# Nanobody mutations against the molybdopterin synthase sulfur carrier subunit

The target was the bacterial molybdopterin synthase sulfur carrier subunit: MRVTVHLPGLLRADADGAAHVPVEVDDDARLRGVLDALTRRYPGLDRRIRDDRGVLRRYVNVFVGEDECRGIGGLDAPVPDGADVRLLPSVAGG

The starting nanobody (VHH), numbered sequentially rather than by an antibody scheme, was: QVQLQESGGGLVQAGGSLRLSCTYSGQTSSIAGIGWFRQAPGKERETVATIYLEFGPTQYADAVKGRFTISRDNAKDTVYLEMNSLKPEDTAVYYCASVSEGPGGYVEDNWGQGTQVTVSS

A model of the two together, with the target as the first chain:
């Protein structure tokens, strides 16, 4: 399936200036698989998004469509085909 | 540096309406998002609503969904919280806060001083 990842301005330097990154993942992939595909293409993003244990950083929010991922399973959140995944900073202590 | 100033708090009867304003200034181009938070006496501070200035969905706490609306006026560098159908349990100090890129290239939080909202029975 195809997913579009949207990057905030502060992350775009680590993605060669891209604001939108299309990624192809398996049809049963979860948010973790989307982030793995993204950071395989742009390795510098990984440490900005996840810590050294692969856990999403507290100051990073990830939205699958309009849903914040932590409310729908975190990195195991389901991702529909054609979804928009938005990487955004947490507002005030997340 | 980003500065935030809340206004619009006050005393209102239950069922009434109030609009809070959060005016931001300083290095405003670095602001990614703004949120409203509230703290009642003896309770932990809780998120009320958030808005992202470039893209991203607005978010609301379940307790305020359908009653409160967060919005933005770019021309005035202001984010609003429109509060309708107010209840005594909405009584709290309301804060706005922003998230911006900090000195290490990471998120830096900035907080307003708060504005009191009191909803009488």
């Amino acid at each position: 399936m195809r997913v579009t990842v949207h990057l905030p301005g502060l992350l775009r330097a680590d993605a060669d200036g891209a604001a939108h990154v299309p990624v192809e993942v398996d049809d049963d992939a979860r948010l973790r698989g989307v982030l793995d595909a993204l950071t395989r293409r742009y390795p510098g993003l990984d440490r900005r998004i996840r810590d050294d244990r692969g856990v999403l950083r507290r100051y990073v929010n990830v939205f699958v469509g309009e849903d914040e991922c932590r409310g729908i399973g975190g990195l195991d959140a389901p991702v529909p085909d054609g979804a928009d995944v938005r990487l955004l900073p947490s507002v005030a202590g997340g | 540096q980003v500065q935030l100033q809340e206004s619009g708090g006050g005393l209102v009867q239950a069922g009434g309406s109030l609009r809070l304003s959060c005016t931001y200034s300083g290095q405003t181009s670095s602001i990614a998002g703004i949120g409203w938070f509230r703290q009642a006496p003896g309770k932990e501070r809780e998120t009320v609503a958030t808005i992202y200035l470039e893209f991203g969905p607005t978010q609301y706490a379940d307790a305020v969904k359908g009653r409160f609306t967060i919005s933005r006026d770019n021309a005035k560098d202001t984010v609003y919280l429109e509060m309708n159908s107010l209840k005594p349990e909405d009584t709290a100090v309301y804060y706005c806060a922003s998230v911006s890129e900090g000195p290490g290239g990471y998120v830096e939080d900035n907080w307003g001083q708060g504005t009191q909202v009191t909803v009488s029975s």

All structures and binding effects here are computed estimates that only experiments could confirm.

## Around target V91 and the binder's CDR3

Trial 1 introduced G35E and V99T, and the binder was likely looser than its parent, the starting design. Binder V99 had rested against target P89, S90 and V91, while G35 had grazed V91. The variant could not be placed reliably, perhaps because both mutations brought polar groups to a largely nonpolar patch.

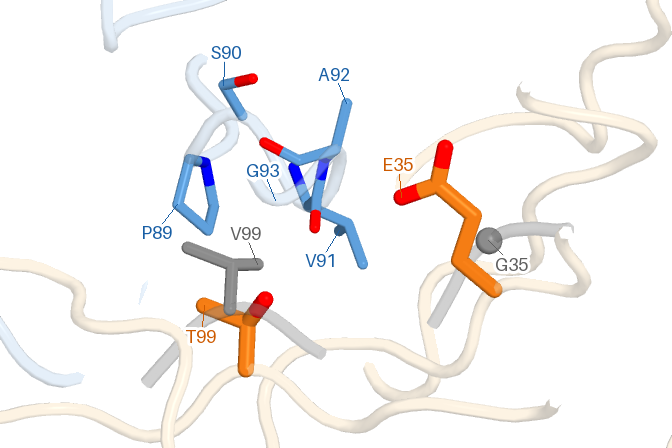
V99T and G35E near target P89 to G93, with old side chains gray, new ones orange and target residues blue. In every panel, a dashed line is a polar contact in that particular model; a bond that most other predictions lack is treated as absent in the text.

In trial 2, the modeled complex suggested that E54W with Y106L loosened binding relative to the parent. Binder E54 had formed a salt bridge with target R12, and Y106 had brushed target Y59. No dependable pose emerged. Tryptophan cannot form that salt bridge, which may have contributed.

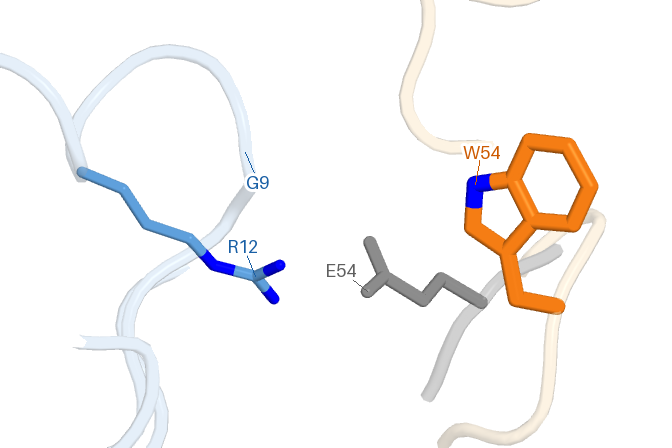
E54W near target G9 and R12, with the variant laid onto the parent's pose.

The trial 3 binder, with G102L and Y106L, was predicted to be a far stronger hit and became the parent. Neither CDR3 leucine touched the target consistently, and binder F55 lost its contacts with target H6 and L88, so the contacts did not explain the gain. An effect on loop shape was possible. Y106L had now appeared in both a loss and a gain, but was never tested alone.

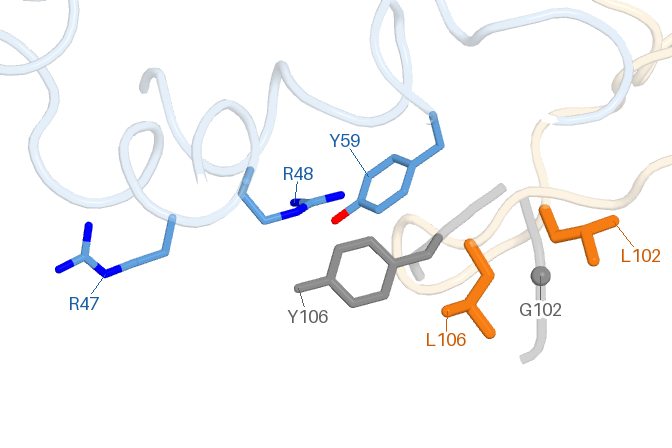
Y106L and G102L with target R47, R48 and Y59.

Trial 4 assessed F55Y with V99L, and the variant was predicted to bind far less strongly than the parent. Binder F55 had only skimmed target R86, whereas V99 had sat against target P89 to V91. The pose became uncertain, possibly because the longer leucine did not fit the valine's space.

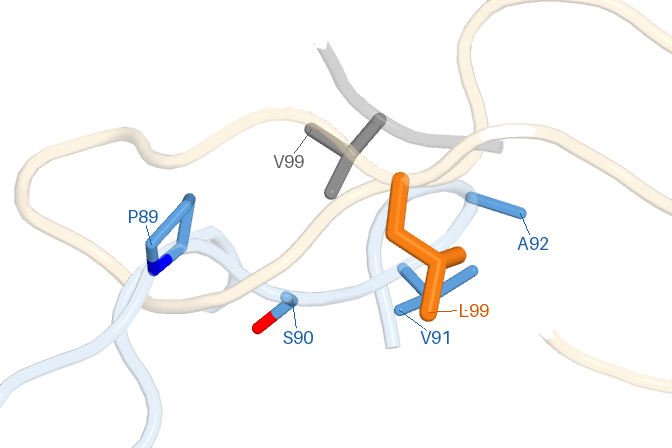
V99L against target P89 to A92, overlaid on the parent's pose.

With G35Y and G105D in trial 5, the predicted bond with the target was far weaker than in the parent. Binder G35 had lain at the edge of target V91, and the G105 backbone had hydrogen-bonded to target R48. No reliable complex was obtained. A ring at 35 may have crowded V91, or aspartate may have restricted a backbone turn that glycine allowed.

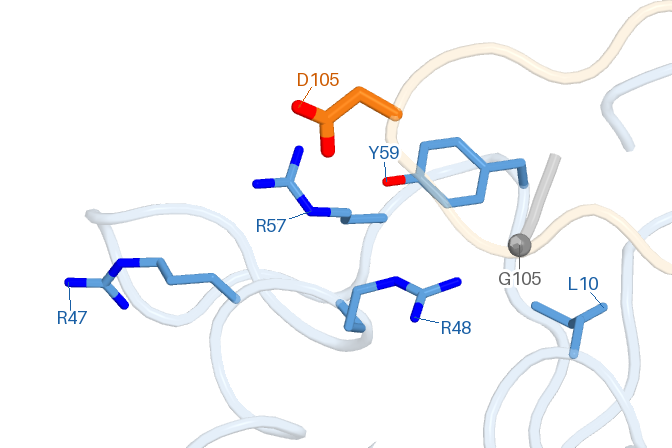
G105D near target L10, R48 and Y59, overlaid on the parent's pose.

## The binder's CDR2 and CDR1 loops

Trial 6 combined P57L and D109N, and the binder was likely tighter than the parent, which it replaced. In CDR2, P57 had touched target F63, and L57 reached both F63 and E66. Binder Q59 traded its contact with F63 and its hydrogen bond to the E66 backbone for a hydrogen bond to target N61. N109 held target A92 as D109 had, through packing and a hydrogen bond to its backbone. Leucine's longer nonpolar reach may have helped, as may removing the charge at 109.

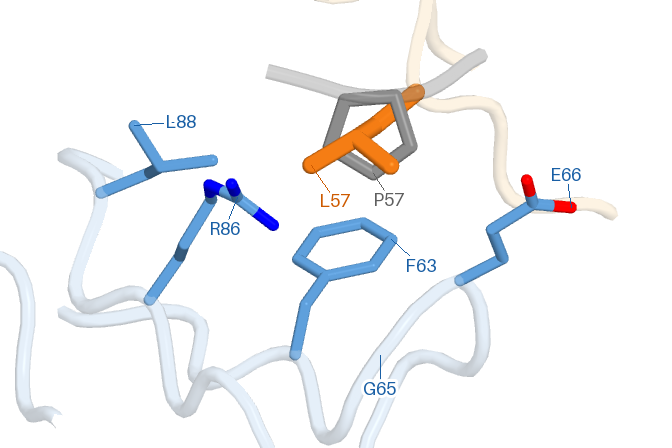
P57L with target F63, G65, E66, R86 and L88.

The model for trial 7 suggested that G33D with F55K greatly loosened binding. In the parent, binder G33 had just reached target V91 and F55 had leaned on target R86. The variant found no trustworthy pose. Aspartate beside a valine and lysine beside an arginine were both plausible mismatches.

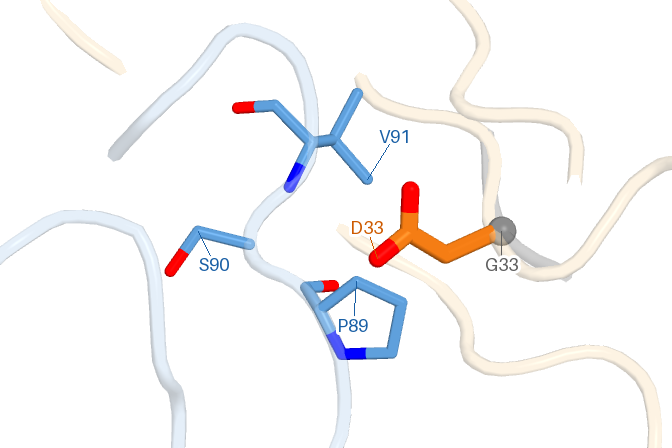
G33D near target P89, S90 and V91, overlaid on the parent's pose.

The trial 8 binder, carrying G33P and E101D, was a far weaker predicted hit than the parent. Binder E101 had lain against target L10 and hydrogen-bonded to the backbone of G9 and L10, but D101 only grazed target Y59, S90 and A92. Although P33 met target V91, the binder shifted, with F37 losing target A92 and V99 losing P89 and S90. Aspartate may have been too short to keep the glutamate's anchor.

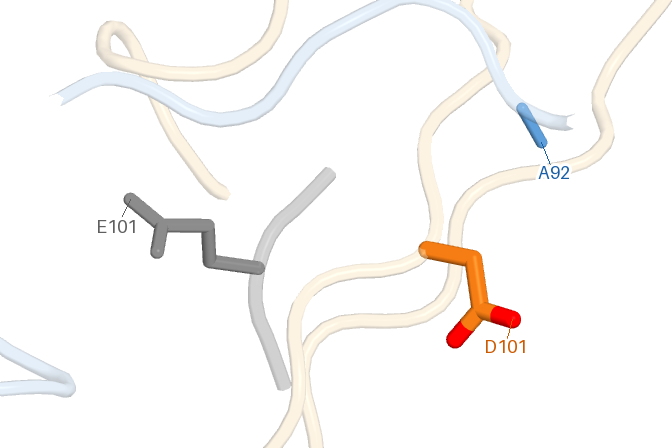
E101D and target A92, with the parent laid onto the variant's pose.

Trial 9 examined G33E with F55W, and the variant was expected to bind far less strongly than the parent. Binder E33 touched target V91 and hydrogen-bonded to its backbone, while W55 covered target L88 as well as R86. However, binder N109 moved from target A92 to V91 and G94, and binder W111 also lost A92. The new contacts apparently did not make up for the altered seating of the target's tail.

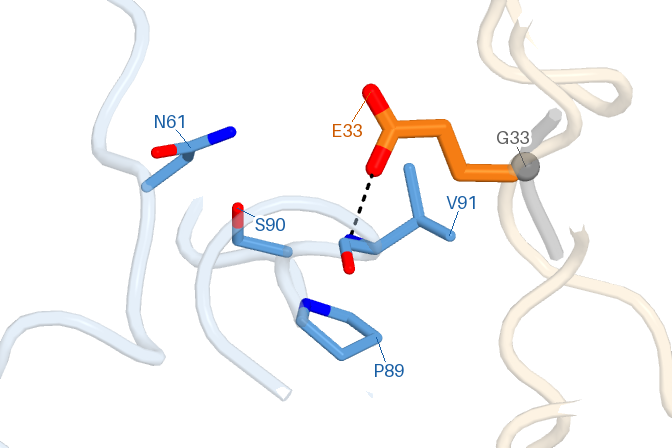
G33E with target N61, P89, S90 and V91.

## The target's C-terminal tail and flanking strands

In trial 10, S29D and N109T left the predicted bond with the target weaker than in the parent. Binder position 29 made no lasting contact before or after. T109 still touched target A92 but lacked asparagine's hydrogen bond to its backbone, suggesting that threonine's shorter polar reach was a cost.

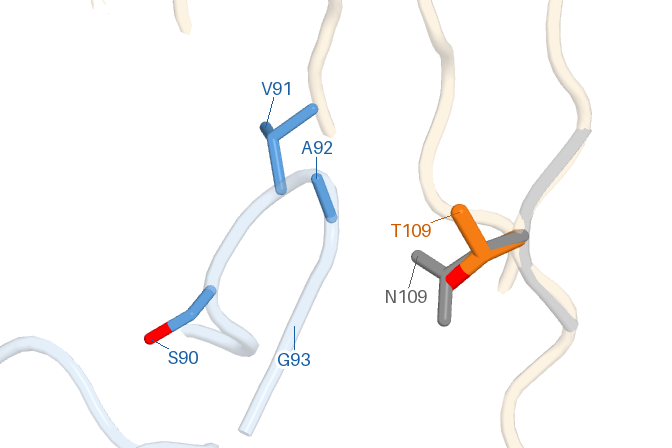
N109T with target S90, V91, A92 and G93.

Trial 11 introduced A97P and V99P, giving a binder that was likely far looser than the parent. Binder A97 had lightly touched target V91 and A92, next to the V99 contact with P89 to V91. No credible pose remained. Proline lacks a backbone NH, so the pair may have distorted the strand leading into CDR3.

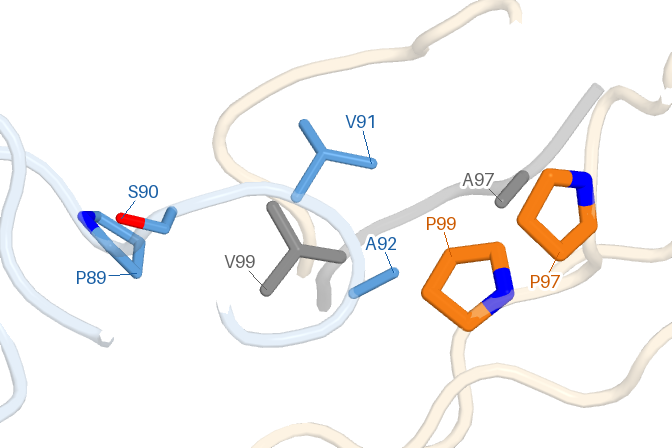
V99P and A97P near target P89 to A92, overlaid on the parent's pose.

For trial 12, modeling suggested that I34R with Q59N greatly loosened binding. Binder Q59 had hydrogen-bonded to target N61 and rested on E68, while I34 had made only marginal contact with target V91. The variant's placement was uncertain. Asparagine may have fallen short of N61, and since position 34 usually faces a nanobody's core, arginine may have disturbed the fold.

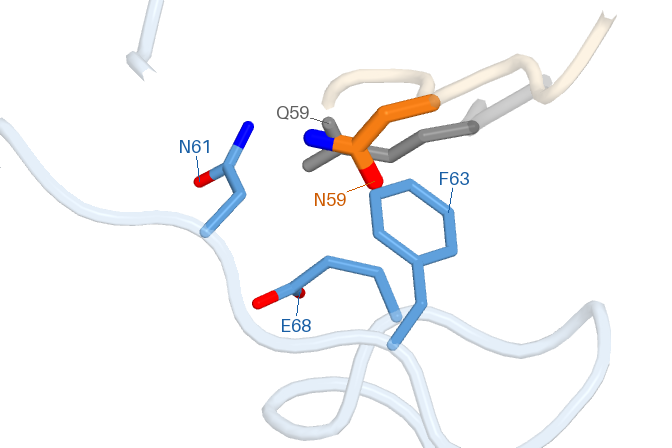
Q59N with target N61, F63 and E68.

The binder with G35L and F55P, in trial 13, was predicted to be a far weaker hit than the parent. L35 pressed against target V91, and P55 touched target L88 instead of R86. The pose shifted, bringing binder E101 and L106 onto target P89, while framework F37 lost target V91 and A92 and binder T50 lost V91. Leucine may have filled space that the tail needed.

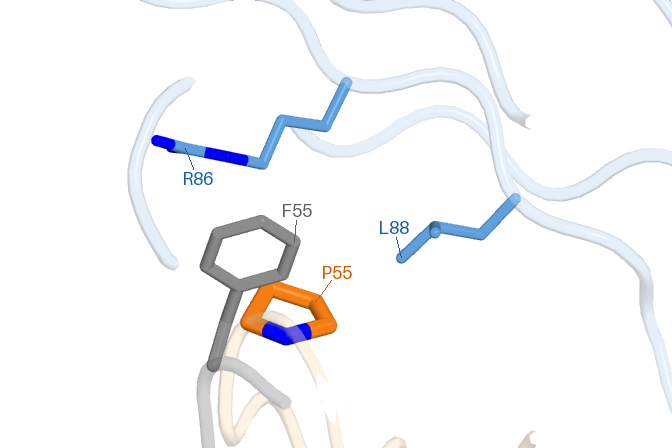
F55P with target R86 and L88.

## Binder residues around target P89

Trial 14 assessed I34L with Y52D, and the variant was computed to bind far less strongly than the parent. Binder Y52 had nestled against target F63, L88 and P89, with hydrogen bonds to N61 and the P89 backbone, whereas I34 had scarcely met the target. No reliable pose was found, probably because a short, charged aspartate could not replace the ring and its hydroxyl.

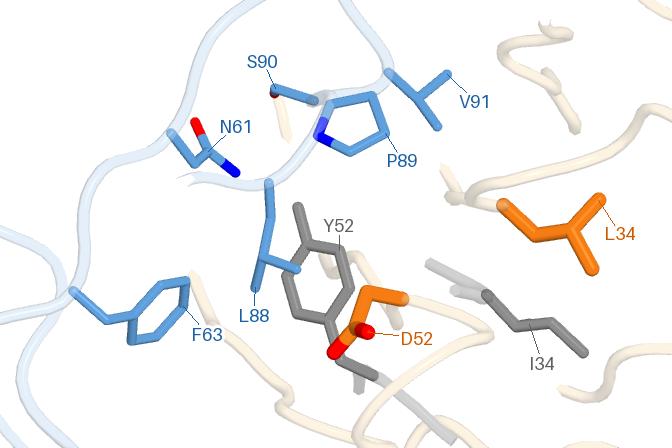
Y52D and I34L with target N61, F63 and L88 to V91.

In the trial 15 variant, V99A with G105S, the modeled bond with the target was weaker than in the parent. A99 kept target V91 but gave up P89 and S90. Binder G105 had skimmed target L10 and R48, and S105 hydrogen-bonded to the L10 backbone. Binder V107 picked up P89, but the hydrogen bonds from binder Q59 to N61, E101 to L10 and N109 to A92 disappeared. Alanine may have underfilled the valine's site.

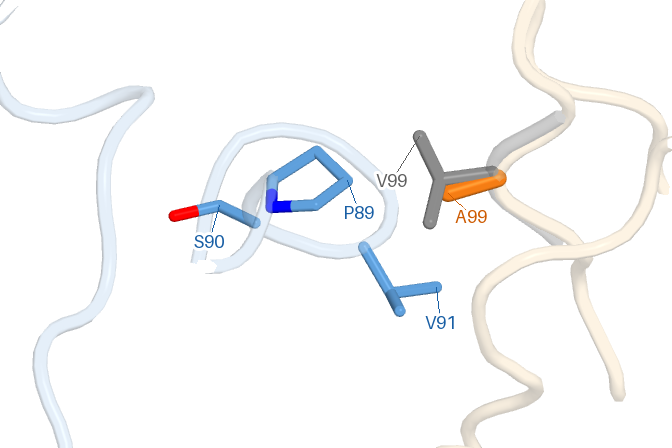
V99A with target P89, S90 and V91.

Trial 16 paired Y52G with L57P, and the binder was likely far looser than the parent. Glycine removed the ring and hydroxyl that had engaged target N61, F63, L88 and P89, and proline replaced the leucine lying on F63 and E66. The pose was unresolved. Proline at 57 had been compatible with a pose in earlier designs, so the missing tyrosine was the likelier cause.

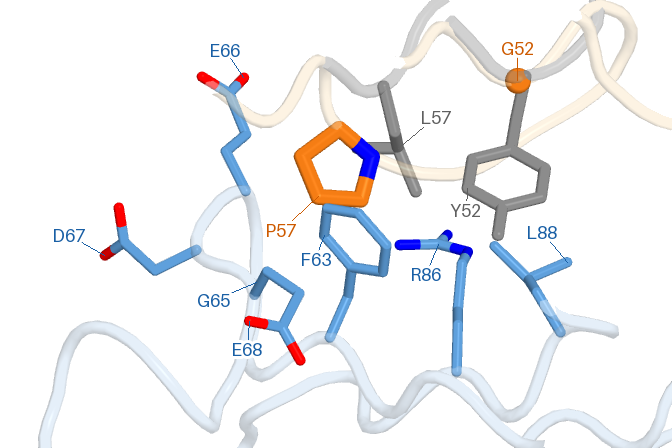
Y52G and L57P near target F63, E66 and L88, overlaid on the parent's pose.

In trial 17, the model suggested that Y52I with V99Y greatly loosened binding. Both binder residues had touched target P89, and the variant could not be positioned with confidence. Isoleucine could not supply the hydrogen bonds of Y52, and tyrosine was perhaps too bulky at 99.

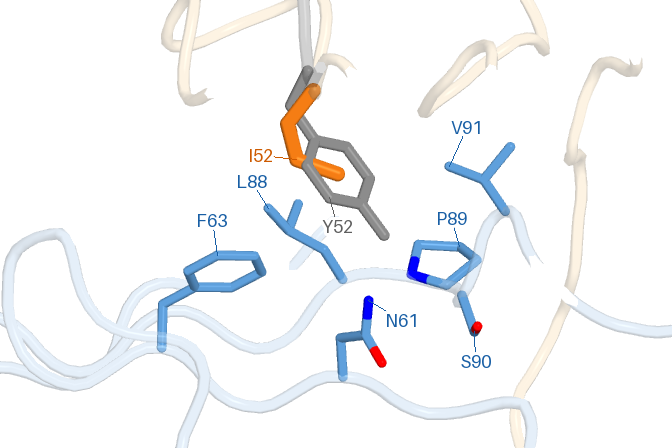
Y52I with target N61, F63 and L88 to V91.

The trial 18 binder, with S98F and N109F, was a far weaker predicted hit than the parent. Binder S98 had grazed target V91, and N109 had touched A92 and hydrogen-bonded to its backbone. No dependable complex formed in the model. Phenylalanine's side chain could not make that bond, and the rings may have crowded the tail.

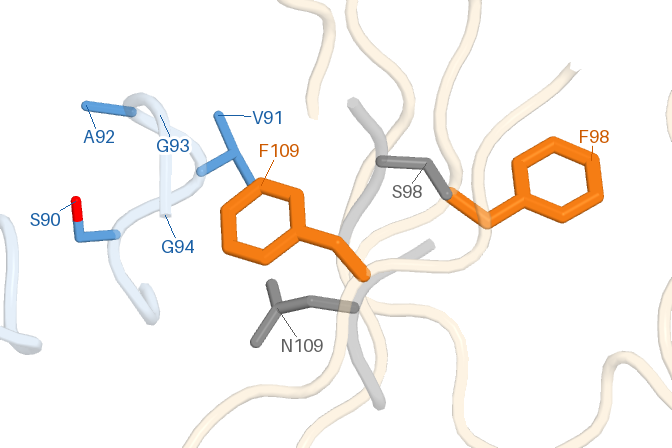
N109F and S98F with target S90 to G94.

## The final design and the target's preferences

The best design came from trial 6 and carried P57L, G102L, Y106L and D109N. It was predicted to bind far better than the start, with moderate confidence in its interface.

Its sequence was: QVQLQESGGGLVQAGGSLRLSCTYSGQTSSIAGIGWFRQAPGKERETVATIYLEFGLTQYADAVKGRFTISRDNAKDTVYLEMNSLKPEDTAVYYCASVSELPGGLVENNWGQGTQVTVSS

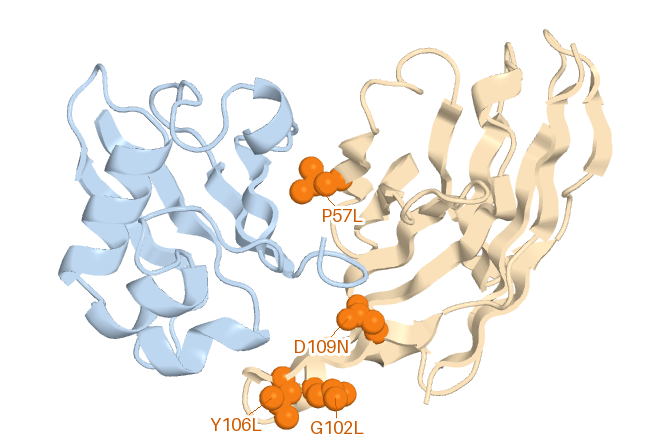
The final complex, with the target pale blue, the binder pale orange and side chains that differ from the start as orange spheres.

Because mutations came in pairs, preferences at single positions remain inferences. The predictions favored a binder that cradled the target's tail, P89 to A92, with F37, T50, V99 and W111. Valine seemed the right size and character at 99, as every variant with a smaller, larger, polar or proline replacement fared worse. Asparagine or aspartate at 109 could hydrogen-bond to the target's A92 backbone, with asparagine in the best design.

On the neighboring strands, the predictions favored tyrosine at binder 52, offering a ring for target F63, L88 and P89 and a hydroxyl for hydrogen bonding. Around it, they favored phenylalanine at 55 against target R86, leucine at 57 against F63 and E66, and glutamine at 59 reaching N61. Glutamate suited binder 101, beside target G9 and L10, and 54, which had paired with target R12 in the starting design. The leucines at 102 and 106 were favored together despite making no consistent contact.

The predictions argued against replacing the glycines at binder 33 and 35 beside target V91, placing prolines or large rings at the base of CDR3, and shortening the polar side chains at 59, 101 and 109. New contacts did not improve predicted binding when they came at the expense of the existing hold on the tail.